# Antibody variants against the transcriptional regulator YiaG

The target was the DNA-binding transcriptional regulator YiaG from Rhizobiaceae.

Target sequence: MTHEPTHSETIRTAMATLGLNQPRFADELGVDQGTVSKWINGKANPSGPVLKLIDRLLADHESQAMAEASE

Starting antibody Fv, numbered sequentially along each chain: VH: QVQLVQSGAEVKKPGSSVKVSCKASGGTFSFSPVSWVRQAPGQGLEYLGEVKPYFGHANYNKKFKGRVTITADKSTSTAYMELSSLRSEDTAVYYCARFYQPVRDGGTALDYWGQGTMVTVSS VL: DVVMTQSPLSLPVTLGQPASISCRSSQSLVYFDGDTDLNWFQQRPGQSPRRLIYKASNRASGVPDRFSGSGSGTDFTLKISRVEAEDVGVYYCMQQVHIPSTFGQGTKLEIK

Predicted structure:
């Protein structure tokens, strides 16, 4: 039985996957660094639209990674 | 295996421009910044700026603002650094680099450096 | 831009003795409740730099435990508990909290 990740875990995983630390992740999303900090520390949740944007960026990143993984 | 391969050495006259390329392979070229760092002979490391390839967002060390332009071409996985109005004190080895953060608390940070490009500015 | 100031700039050390390098930032690196991305790099003679410490106090993979990092806010320290001959080189702090990232000016460690 798998544990469903919290929003904080989801955000940290996205940052690591995209290779962006907190200020650079905030910059790419068009939000303040403080907003990302609140998500990471569980003091606020990202909105539905922000989560969809993050999902899109992760999907695009994954598509590029799969294309570039050719031998 | 992540690899950064830079264009070759250049000899330039004062007042001209130089554009150094950095071809990335073995990893994604979408969000993680490509950073540019230089080192003059016998001197320390100096951060020039970086670009995040997906949207093309760049940022620069204030010292070089107006003289440096950093770009990325996603279709070729290549980043570029262009420095204009060259002076003799711009003689340095120019590096591209990528600094990866750990995936989670148990991971470790990774850094990758290009081989360096010597730019010599002389009359 | 955030200025990173290292002290000392030249550090002659006797083999087996401790060494300590200071790095001070012109702005707090802990102005949000997030990770302090303060890094330490080592550049051995003739080599590319390599990361020793990330997030102020975490050792990178393969870095001997005689290296440790500490500090917060504006003041950070790299310590080597017992200097070895292979530790000769230049050490740099680099912050990634404020955009753009910035390096300290470097500390040259030499065996006297």

All structures and binding changes described here were predicted by computer, and none was measured in the lab.

## Design 1: H:S32F + H:Q101N

Both swaps lay in the heavy chain (H: marks heavy residues, L: light ones, and target residues have no prefix). In CDR-H1, H:S32 touched G19 and shared a backbone hydrogen bond with L18, while H:Q101 in CDR-H3 only grazed N21.

Predicted binding was stronger, and this design became the incumbent. In a shifted pose, H:F32 lay against L18 and G19, and H:N101 had no lasting contact. H:P33 reached G19, H:Y54 reached L18 and H:F55 reached L53. The added nonpolar packing probably helped, though neither swap could be credited alone.

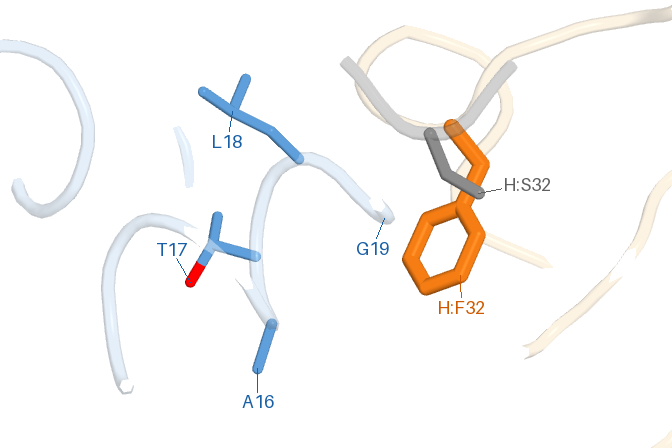
H:S32F beside A16, T17, L18 and G19, with the old side chain gray, the new one orange and target residues blue. In every panel, a dashed line is a polar contact in that particular model; only those that persist from model to model count as bonds in the text.

## Design 2: L:D33S + L:D37Q

Two CDR-L1 aspartates were replaced. L:D33 had brushed S37 and N41, and L:D37 had hydrogen-bonded to N21.

Predicted affinity fell sharply, so the incumbent stayed. The variant could not be placed reliably on the target. Carboxylates are strong hydrogen-bond acceptors, and neutral replacements may have served this polar patch poorly.

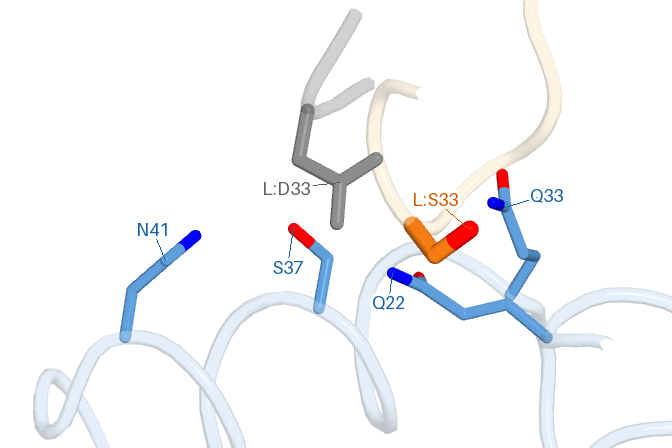
L:D33S laid onto the earlier pose, near Q22, Q33, S37 and N41.

## Design 3: L:V30L

This swap lengthened a CDR-L1 valine that had no consistent contact with the target.

The calculation favored it, and it was carried forward. The leucine made no steady contact either, so contacts did not explain the gain; an effect on loop shape was one possibility.

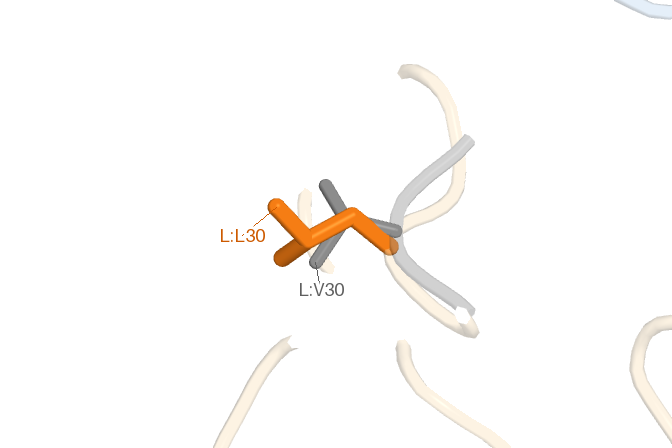
L:V30L, with no target residue close enough to be drawn.

## Design 4: L:I99Y

In CDR-L3, L:I99 rested against R24 and D27 before tyrosine took its place.

The swap was predicted to be very harmful and was dropped. No dependable pose emerged. The long aromatic side chain may not have fitted where the compact isoleucine did.

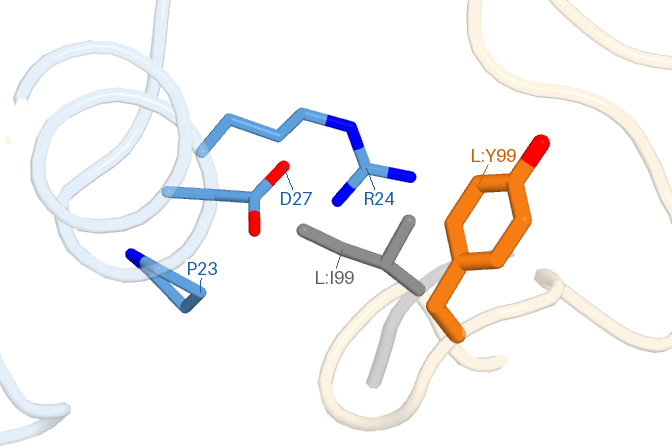
L:I99Y laid onto the earlier pose, near P23, R24 and D27.

## Design 5: H:F31V

Valine replaced H:F31, a CDR-H1 ring nestled among T17, L18, D60, H61 and Q64.

The modelled interaction got much weaker, and phenylalanine was retained. Of those partners, valine kept only H61. The H:F29 backbone gained a hydrogen bond to E68, but L:D33 lost one it had formed with S37. Valine was probably too short to span a site lying between target helices.

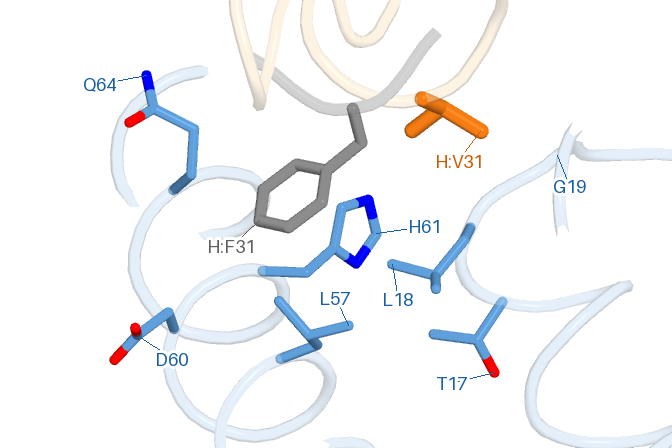
H:F31V among T17, L18, L57, D60, H61 and Q64.

## Design 6: H:F55R + H:V103W

Before these swaps, H:F55 in CDR-H2 touched L18 and E28, and H:V103 in CDR-H3 lay along R12, M15 and A16.

The pair was predicted to be harmless but no improvement, so the incumbent stood. H:R55 formed a salt bridge with E28, yet sat near the like-charged R56. H:W103 covered R12 and T13, and L:F32 reached K43. Gains and costs may have cancelled.

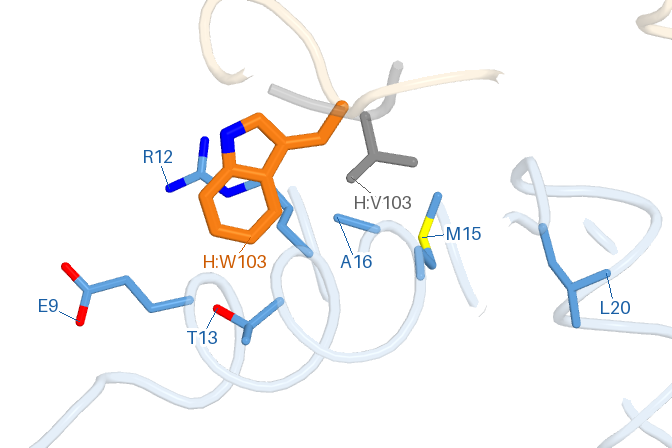
H:V103W beside R12, T13, M15 and A16.

## Design 7: H:S30K + H:F99V

Both original residues met the target only lightly, H:S30 of CDR-H1 at Q64 and H:F99 of CDR-H3 at G19.

Predicted binding was weaker, and neither swap was kept. H:K30 merely skimmed E68, H:V99 had no stable partner, and the bond from L:D33 to S37 disappeared. That distant loss suggested a small change in how the antibody sat, which either swap could have caused.

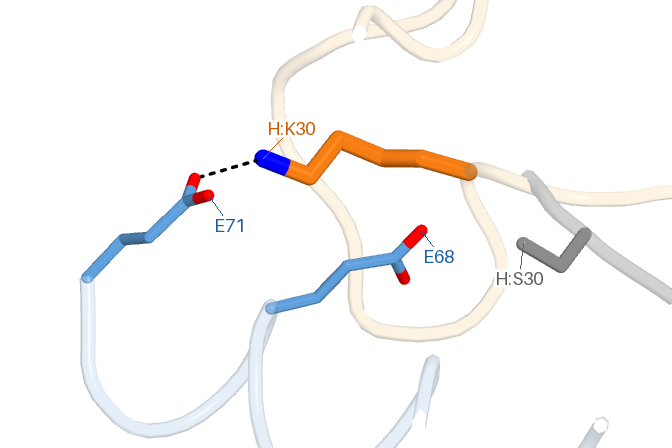
H:S30K near E68 and E71, with the old binder laid onto the new pose.

## Design 8: L:D33S

This swap from design 2 now appeared alone. In the incumbent, L:D33 lay against S37 and hydrogen-bonded to Q22, S37 and N41.

The calculation disfavored it, leaving aspartate in place. Serine made only glancing contact with Q22 and S37. Its short, neutral side chain apparently could not engage several donors as the carboxylate had.

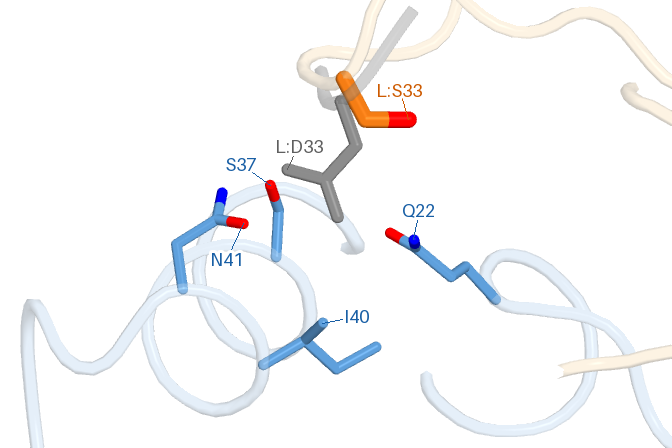
L:D33S beside Q22, S37, I40 and N41.

## Design 9: H:G27K

Lysine replaced a CDR-H1 glycine that just reached E68.

Predicted affinity fell steeply, and the swap was discarded. H:K27 hydrogen-bonded to the E68 backbone, but L:D33 again lost its bond to S37. Glycine permits backbone shapes that strain other residues, so the new bond may have come at the expense of loop geometry.

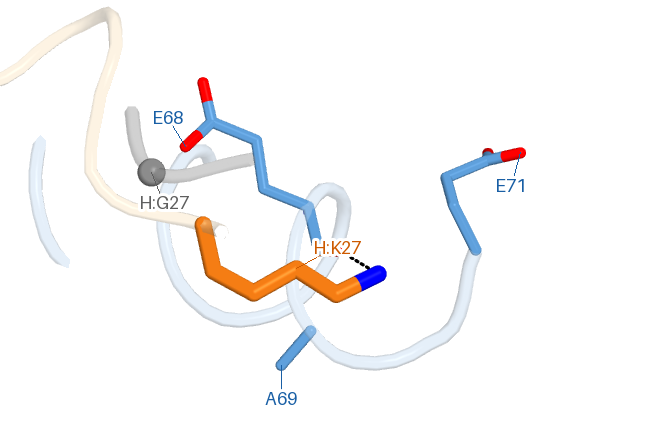
H:G27K near E68, A69 and E71.

## Design 10: H:F32P

The phenylalanine introduced in design 1, now resting on G19 alone, was changed to proline.

The modelled interaction got stronger, giving a new incumbent. H:P32 only brushed L18, G19 and L20. Elsewhere, L:F32 gained packing against N41 and K43, while H:K52 left L20. Proline restricts the backbone, so the benefit plausibly came from holding CDR-H1 in a useful shape.

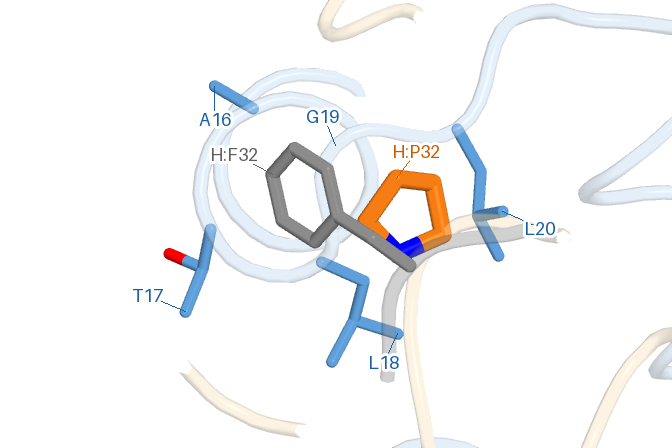
H:F32P beside L18, G19 and L20.

## Design 11: H:P33E + L:Y31D

Acidic residues entered CDR-H1 and CDR-L1 together. H:P33 had sat against L20 and R24, and L:Y31 against Q22, P23 and Q33.

The pair was strongly disfavored by the calculation and set aside. Neither acid held a target contact, and the pose moved. H:T28 lost H61 and Q64, although the H:P53 backbone bonded to Q64 and H:Y54 engaged L18. Charged groups were probably poor substitutes for the two packing rings, but their effects could not be separated.

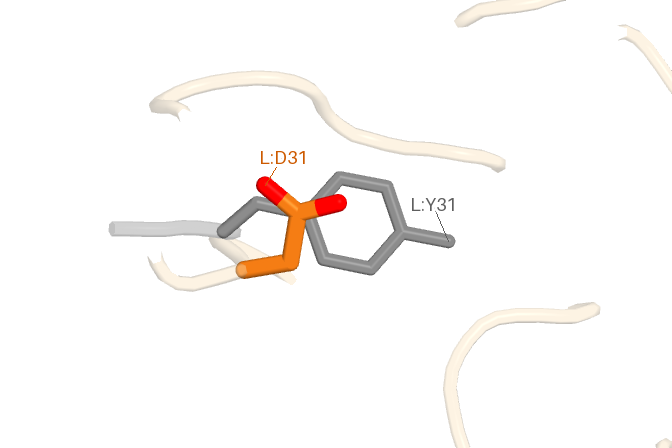
L:Y31D with the old binder laid onto the new pose and no target residue near enough to draw.

## Design 12: L:D33Y

Tyrosine replaced L:D33, which by now hydrogen-bonded to Q22 and S37, also held S37 through its backbone, and touched I40 and N41.

With predicted binding weaker, the incumbent remained. L:Y33 kept only the N41 contact, and its neighbor L:F32 lost K38, N41 and K43. New CDR-H2 packing against R24, L20 and L53 did not compensate. Since serine also fared worse, this position seemed to need aspartate's hydrogen bonds, which neither hydroxyl reproduced.

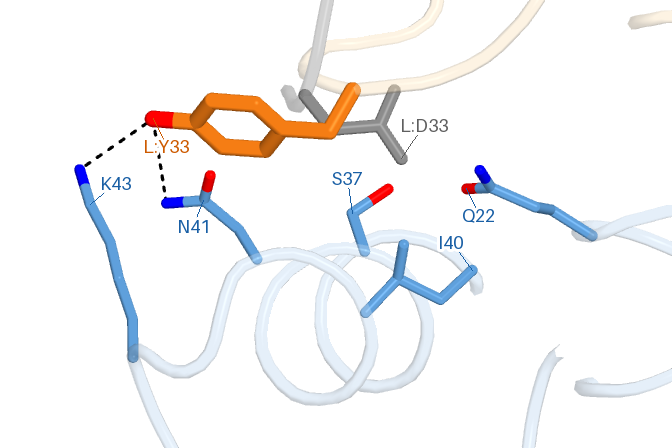
L:D33Y beside Q22, S37, I40, N41 and K43.

## Design 13: H:F31Y + L:Q96K

Ahead of these swaps, H:F31 was surrounded by L18, L20, E28, L57 and H61. In CDR-L3, L:Q96 made backbone hydrogen bonds to N21 and R24.

Together they were predicted to be severely harmful and were not adopted. With no trustworthy pose, the cause remained uncertain. Tyrosine may have buried a hydroxyl among leucines, or lysine may have been repelled by R24.

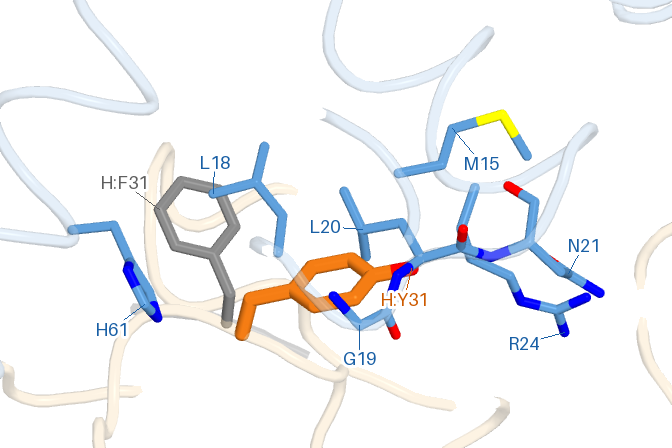
H:F31Y laid onto the earlier pose, near L18, G19, L20, R24 and H61.

## Design 14: H:T28S + H:P102S

Serine entered two heavy-chain loops. H:T28 in CDR-H1 had hydrogen-bonded to H61 and touched Q64, whereas H:P102 in CDR-H3 had no regular contact.

Predicted affinity rose, and both swaps joined the incumbent. H:S28 hydrogen-bonded to both H61 and Q64, and H:S102 settled against M15. L:D37 added packing with N21, while H:F55 lost E28. The extra bond, a more adaptable CDR-H3, or both could have accounted for the gain.

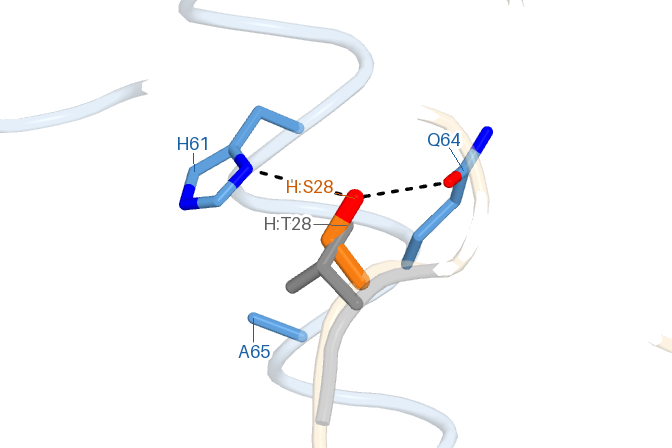
H:T28S beside H61, Q64 and A65.

## Design 15: H:P33D

Aspartate replaced H:P33, which leaned on R24.

The modelled interaction became far weaker, so proline stayed. No reliable pose was found, despite the apparent chance of a salt bridge. In keeping with design 11, an acid seemed unable to replace proline's nonpolar surface or its backbone restraint.

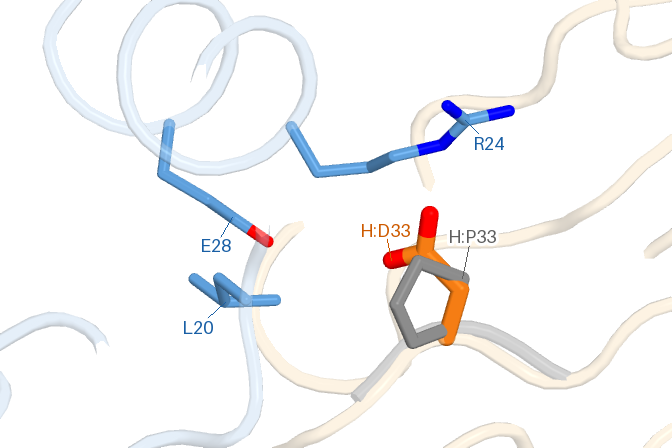
H:P33D laid onto the earlier pose, near L20, R24 and E28.

## Design 16: H:S28Q

This swap lengthened H:S28, the hydrogen-bond partner of H61 and Q64.

It was predicted to be harmful, and serine was kept. Glutamine touched both residues but bonded to neither. Backbone hydrogen bonds also vanished from H:G26 to E68, and from H:F29 and H:S30 to Q64. The longer side chain probably pushed the loop away from the helix.

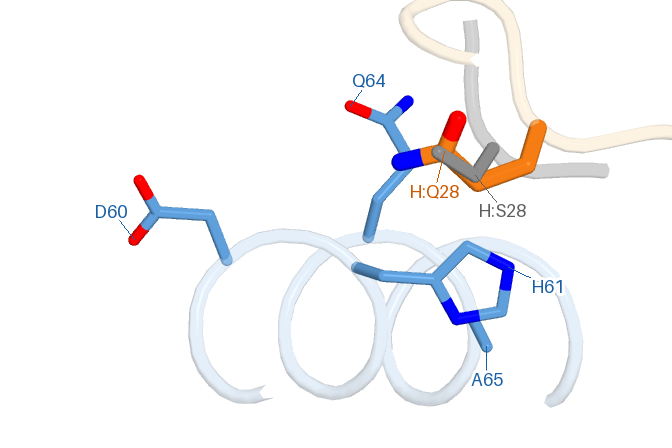
H:S28Q beside D60, H61, Q64 and A65.

## What the predictions favored

The best overall was design 14, with far stronger predicted binding than the start and a confidently modelled interface. It carried H:T28S + H:S32P + H:Q101N + H:P102S + L:V30L.

Final sequence: VH: QVQLVQSGAEVKKPGSSVKVSCKASGGSFSFPPVSWVRQAPGQGLEYLGEVKPYFGHANYNKKFKGRVTITADKSTSTAYMELSSLRSEDTAVYYCARFYNSVRDGGTALDYWGQGTMVTVSS VL: DVVMTQSPLSLPVTLGQPASISCRSSQSLLYFDGDTDLNWFQQRPGQSPRRLIYKASNRASGVPDRFSGSGSGTDFTLKISRVEAEDVGVYYCMQQVHIPSTFGQGTKLEIK

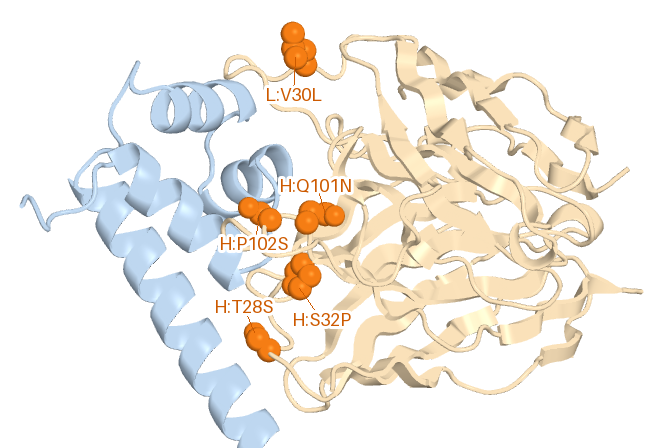
The final complex, with the target pale blue, the binder pale orange and side chains that differ from the start as orange spheres.

In the heavy chain, the predictions favored a CDR-H1 lying close along H61, Q64 and E68. That meant glycine at H:27, a small hydroxyl side chain at H:28, phenylalanine among the target's leucines at H:31, and prolines at H:32 and H:33. H:E50 and H:K52 formed salt bridges with R24 and D27, and H:Y54 bonded to D60, though these three were never varied.

In the light chain, they favored aspartate at L:33 for Q22 and S37, a compact aliphatic residue at L:99, and leucine over valine at L:30. The L:Y31 ring and the hydrogen bonds of L:D37 and L:Q96 also appeared worth keeping, although each was changed only as part of a pair.

The calculation disfavored shrinking H:F31, acids at H:33, long side chains at H:27 or H:28, and tyrosine at L:33 or L:99. A new local contact often failed to offset bonds lost elsewhere, so each swap was best judged across the whole modelled interface.